The target, a Roadblock/LC7 domain-containing protein from Streptomycetaceae, had this sequence: MDANSFTPEALGLLLANFVGLTNGVEDAVFASLDGLPLASTEADEEKRGHWAALTTSIFHTANRLGPLRGIDEPGRQVIVELGDDSLVMIMSAGEGLPPWHITAGTANVTGCVLGVATSSSADHGVVAFAAQQFVQSISQHLIVPARAKS

The starting design was a 93-residue minibinder: MEEYAERIADATDGKAVVLVYVEHEDGSEFLAFSYRNEETDTAAQIDIFQNEDGSLRVNIMPEGGPPHNFKTINEMVDFLEEELGLDLDAIRQ

Here is the predicted structure of the unmutated complex.
Amino acid sequence: MDANSFTPEALGLLLANFVGLTNGVEDAVFASLDGLPLASTEADEEKRGHWAALTTSIFHTANRLGPLRGIDEPGRQVIVELGDDSLVMIMSAGEGLPPWHITAGTANVTGCVLGVATSSSADHGVVAFAAQQFVQSISQHLIVPARAKS
Amino acid sequence: MEEYAERIADATDGKAVVLVYVEHEDGSEFLAFSYRNEETDTAAQIDIFQNEDGSLRVNIMPEGGPPHNFKTINEMVDFLEEELGLDLDAIRQ
């Protein structure tokens, strides 16, 4: 049955290890597109919620740009350069949700985002590639809710 | 999966630690372990996803490049032995 199901603790461990292994990455948040933190390395509990909400809001807003250019594909990443030259990088984590986040299997929101905060010395290409690898690996645990069409 | 944890730890002289093991409802499996070698100042996370048909996808993070795909566990072990410089015969089928 579900003897070794994917858990919030497992996601947290994987995210923490990603931050620890990726040079220049200082913090990360993995959030559902409805703005809820699913995992975070931020130590301050209040900031975890703010990170998740801001990350998803920025991602949603940025995805409205593609249609202006006639591009139907969703955006791949958003990069925000802060005043101290550090970066916040935001990317889609696919259309699935963790199994423990799907209540009744009828969620209208599908998908997650990964937000990554870097130092000013980080190589954004290296961070982006490592983050994409992390997202790809995590996607194997996420469940895309079934959609009724009839 | 305790067996894989012991085999990996033994094969790497304690340099590898299993982080996560998941068995999905469709029979696919996921194993993530961290690897750390202080002599070479190397650290990585190795994620192994095995489909129900036995084929595997391996990600080595952060510096391992694109995902690597294998048809069998022995092919994956050959690759990991070359990449990590280790003897992983205990994991072979």

The target's site comprised its N-terminal loop, a helical stretch from Ala10 to Leu21, the adjoining Thr22 and Asn23, and a helical stretch from Phe129 to Leu142. The binder faced it mainly with four strands. All structures and binding effects described here, however plausible, were computed rather than measured. Each candidate was made from, and compared with, the best design so far, called the incumbent.

The first candidate had tyrosine in place of Phe30 and asparagine in place of Ser34, both in strand 2. Per the model, the pair probably lowered affinity. Tyr30 still lay against the target's His141 and added a hydrogen bond to its Ser137, but the binder's Glu23 lost a backbone pairing with target Asn4, which may have outweighed the gain.

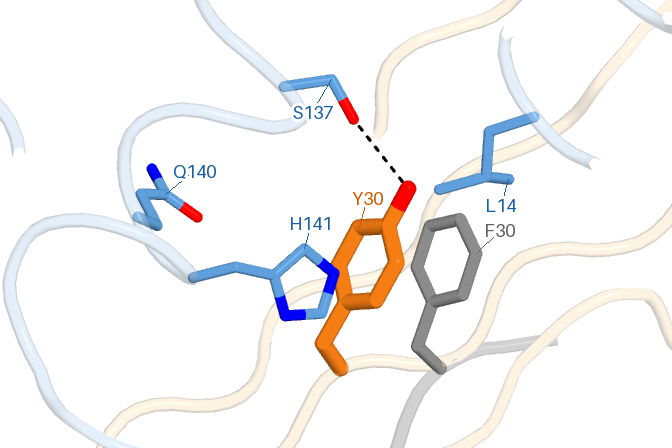
Tyrosine in place of Phe30, with the old side chain gray, the new one orange, and target Leu14, Ser137, Gln140 and His141 blue. Throughout, dashed lines are the polar contacts of just the one model drawn; the description keeps to bonds found in a majority of the models.

Tyrosine in place of Ala32, also in strand 2, was flagged for a large predicted affinity loss. Alanine had only grazed the target's Leu14, and with tyrosine no reliable complex emerged. There was probably too little room for a ring.

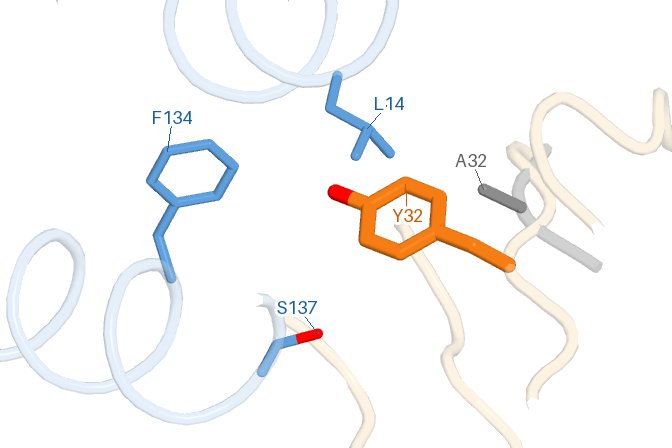
Tyrosine in place of Ala32, with target Leu14, Phe134 and Ser137.

Given valine in place of Pro66, predicted binding dropped. The loop proline had brushed the target's Phe129, whereas valine made no lasting contact. Proline's rigidity may have helped shape this loop.

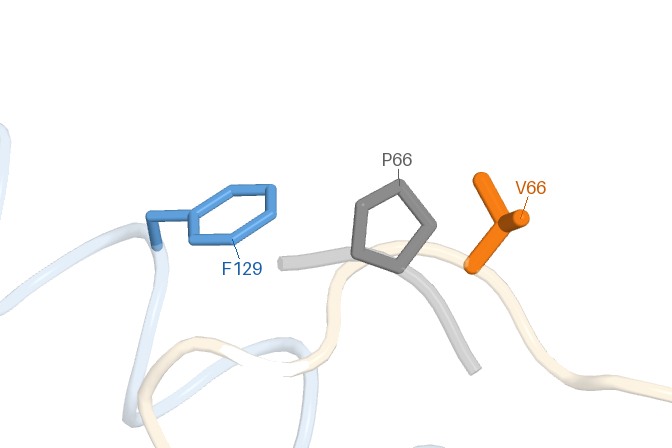
Valine in place of Pro66, with target Phe129.

Arginine in place of Val22, in strand 1, was predicted to be affinity-reducing. Valine had sat against the target's Ser5, Phe6 and His141. Arginine kept Phe6, reached Ala146 and hydrogen-bonded to the His141 backbone, but the binder shifted and lost its backbone pairing with target Asn4. A long side chain seemed to fit poorly here.

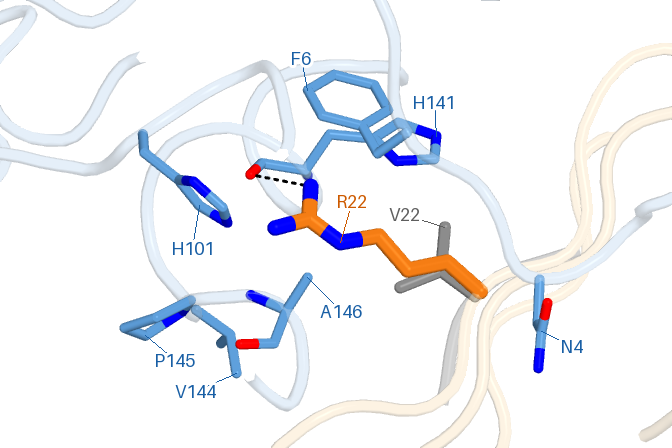
Arginine in place of Val22, with the old binder laid onto the new pose and target Asn4, Phe6, His141 and Ala146 among the residues drawn.

Introduced together, leucine in place of Phe30 and tyrosine in place of Phe49 were a major setback for modelled binding. The original rings, on strands 2 and 3, had rested on the target's His141 and Gln140 respectively. The variant could not be placed with confidence, and neither mutation could be singled out.

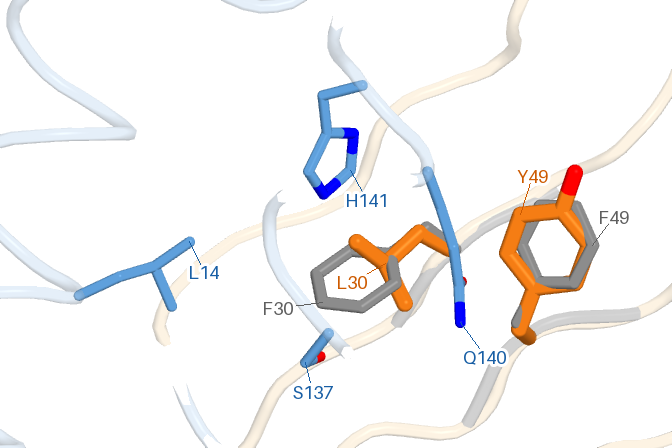
Leucine in place of Phe30 and tyrosine in place of Phe49, laid onto the earlier design's pose, with target Leu14, Ser137, Gln140 and His141.

Arginine in place of Ala44, combined with valine in place of Pro66, probably lowered affinity sharply, according to the model. Ala44, in strand 3, had just reached the target's Leu21, and no dependable pose remained. Since Val66 alone had cost less, the bulky, charged arginine likely added to the damage.

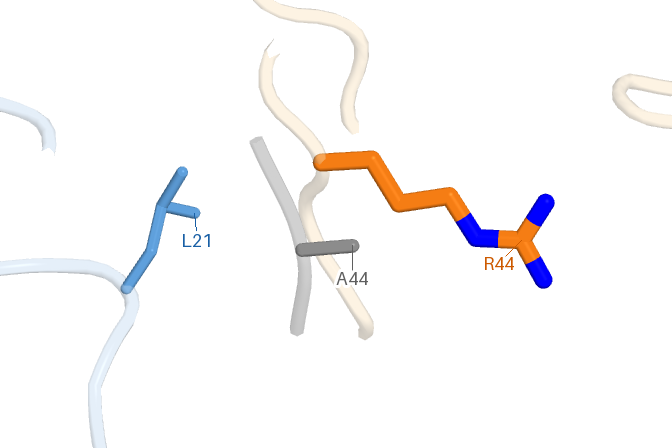
Arginine in place of Ala44, with target Leu21.

Tryptophan in place of Tyr21, with glutamine in place of Met61, was flagged for a predicted affinity gain. In strand 1, tyrosine had hardly met the target's Asn4, whereas tryptophan lay against its Met1 and Ala3 and paired backbones with Asn4, replacing the pairing made by binder Glu23. In strand 4, position 61 left target Gln133 and Phe134 for Leu21. The binder shifted, bringing its Val22 and Phe30 onto target Leu142. Both mutations were carried forward in the new incumbent.

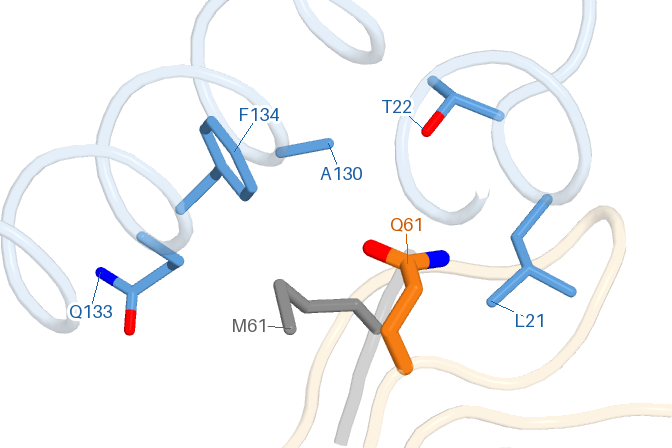
Glutamine in place of Met61, with target Leu21, Thr22, Ala130, Gln133 and Phe134.

With alanine in place of Ser34 and lysine in place of Arg57, predicted binding fell. Old and new residues alike only skimmed the target, position 34 at Asn17 and position 57, in strand 4, at Gln140. Elsewhere, the binder's Gly64, Pro67 and Asn69 lost their hold on target Asn23, Ala130 and Gln133, suggesting an indirect effect.

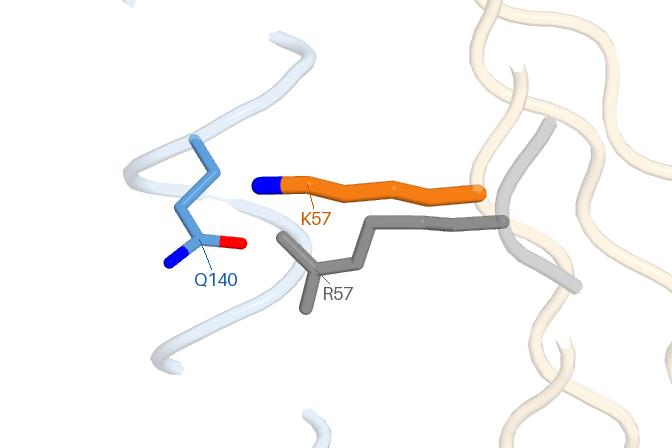
Lysine in place of Arg57, with target Gln140.

Tyrosine in place of Val22, with serine in place of Asn59, was judged strongly affinity-reducing in the model. Tyr22 kept the target's Phe6 but exchanged Leu142 for Ala146, and the binder's Phe30 also left Leu142. In strand 4, the shorter serine lost asparagine's hydrogen bond to target Gln133. Either loss could have mattered.

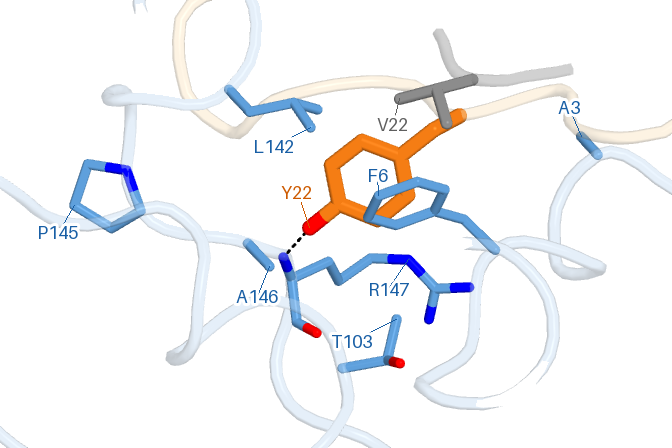
Tyrosine in place of Val22, with target residues including Phe6, Leu142 and Ala146.

Arginine in place of Ala5 and tryptophan in place of Phe30 together dealt predicted binding a severe setback. Arg5, in helix 1, made a new hydrogen bond to the backbone of target Met1. Trp30 reached target Phe6, Leu14 and Ile138 and hydrogen-bonded to His141. Yet the binder moved, and both positions 22 and 30 lost target Leu142, so the new contacts may have come at the expense of a better fit.

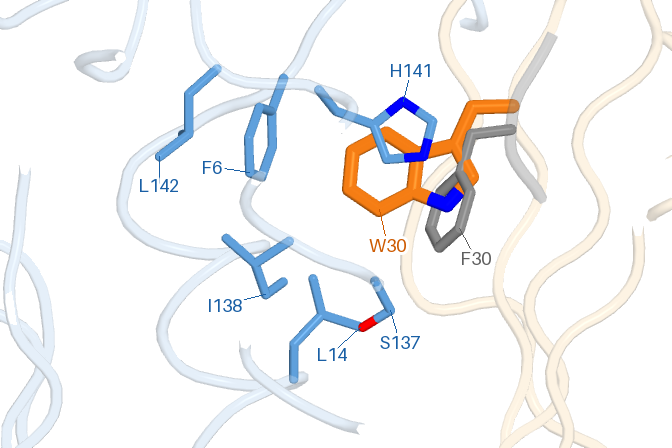
Tryptophan in place of Phe30, with target Phe6, Leu14, Ser137, Ile138, His141 and Leu142.

Per the model, asparagine in place of Leu19 and proline in place of Ser34 probably cut affinity greatly. Leu19, in strand 1, had lain against the target's Leu14 and Asn17. Neither new residue held a contact, and the pose changed. Asparagine removed nonpolar surface, while proline, lacking a backbone NH, may have disrupted strand 2.

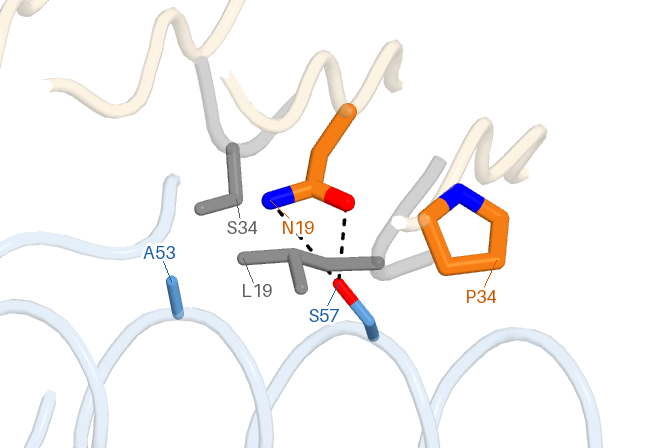
Asparagine in place of Leu19 and proline in place of Ser34, with the old binder laid onto the new pose and target Ala53 and Ser57.

Alanine in place of Ser34, this time alone, was flagged for a predicted gain in affinity. Like serine, it only grazed the target's Asn17, and the binder's Gln61 lost its packing on target Leu21, so the contacts did not explain the result. The comparison did implicate Lys57 in the earlier pairing's decline. Ala34 joined the incumbent.

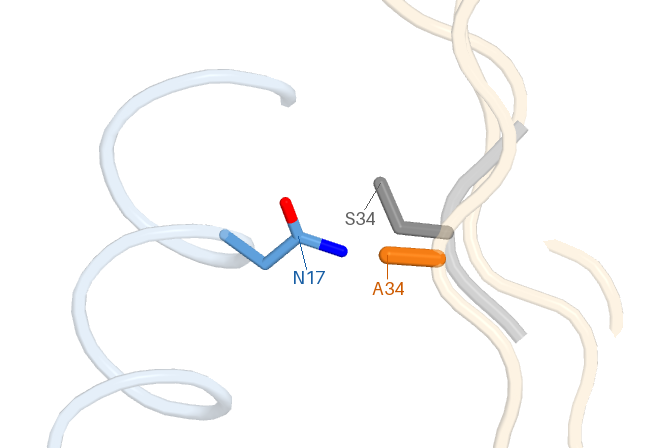
Alanine in place of Ser34, with target Asn17.

Given glutamate in place of Gln61 and phenylalanine in place of Glu63, computed binding dropped steeply. Position 61 traded a hydrogen bond to the target's Thr22 for one to Ser137, and loop position 63 moved from target Leu21 to Phe129. As the binder shifted, its Val20 and Val22 both lost target Leu142, which probably contributed.

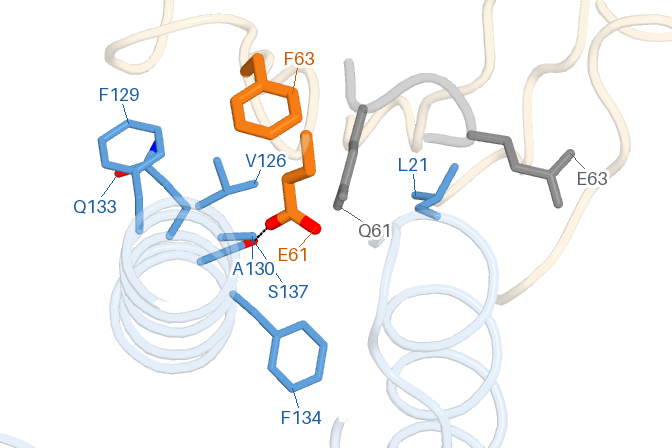
Glutamate in place of Gln61 and phenylalanine in place of Glu63, with target residues including Leu21, Phe129 and Ser137.

Isoleucine in place of Val18, with glutamate in place of Ala44, was predicted to be strongly affinity-reducing. Val18, in strand 1, had lightly touched the target's Met1, and Ala44 its Asn17 and Leu21. No trustworthy pose was found. As with arginine, a large charged residue at position 44 may not have fitted, though neither was tested alone.

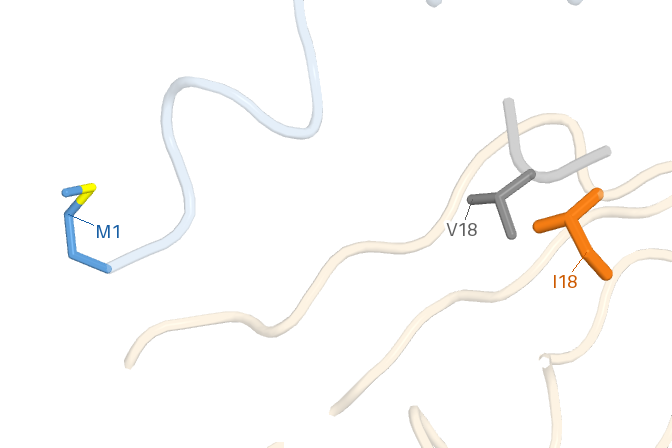
Isoleucine in place of Val18, with target Met1.

Introduced alone, methionine in place of Gln61 was a large setback for predicted binding. This reversion gave up the hydrogen bond to the target's Thr22 and settled on its Gln133, Phe134 and Ser137. The binder shifted, and its Val20 left target Phe6 and Leu142. In this background, glutamine's neutral amide appeared to anchor a more favorable pose.

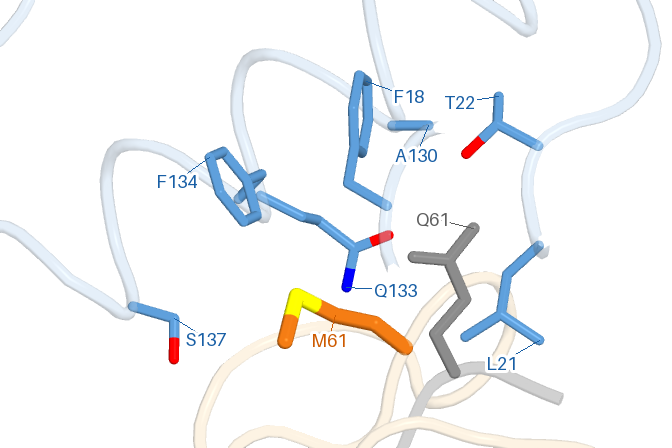
Methionine in place of Gln61, with target residues including Thr22, Gln133, Phe134 and Ser137.

Lysine in place of Glu63 and serine in place of Ala90 probably boosted affinity, per the model. Lysine lay against the target's Leu21, as glutamate had, while loop position 90 made no stable target contact in either form. The binder's Trp21 gained a backbone pairing with target Ser5, although the contacts did not show which mutation was responsible. Both were kept.

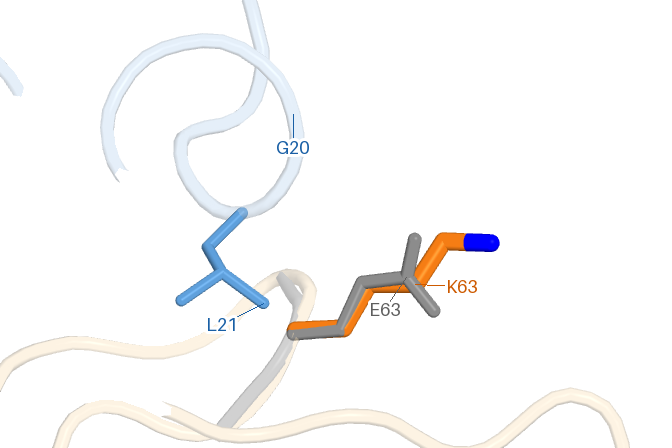
Lysine in place of Glu63, with target Gly20 and Leu21.

This candidate was the best overall, with a confidently modelled interface and far better predicted binding than the start. It carried Trp21, Ala34, Gln61, Lys63 and Ser90: MEEYAERIADATDGKAVVLVWVEHEDGSEFLAFAYRNEETDTAAQIDIFQNEDGSLRVNIQPKGGPPHNFKTINEMVDFLEEELGLDLDSIRQ

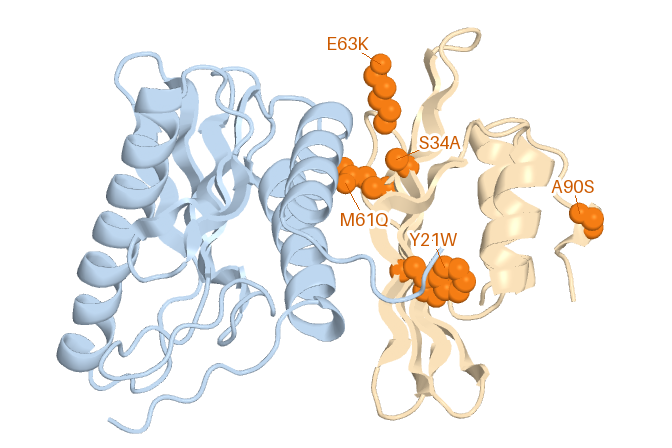
The final complex, with the target pale blue, the binder pale orange, and side chains that differ from the start as orange spheres.

For this target, the predictions favored a first strand that paired with target Asn4 and Ser5, with binder Trp21 covering the target's N-terminus. They favored aliphatic side chains at binder positions 19, 20 and 22, facing target Leu13, Leu14, Phe6 and Leu142, and phenylalanines at binder positions 30 and 49 against target His141. Neutral amides suited the polar contacts, with binder Gln61 bonding to target Thr22 and binder Asn59 to target Gln133. The favored binder also kept Arg57, Pro66 beside target Phe129, and small alanines at positions 32, 34 and 44.

The predictions disfavored bulk at binder positions 22 and 32 and methionine at 61 in the later background. Designs that replaced binder Phe30, put a charge at 44 or put proline at 34 also fared worse, though always with a second mutation present. New contacts were generally a poor exchange when they displaced the binder from target Leu142.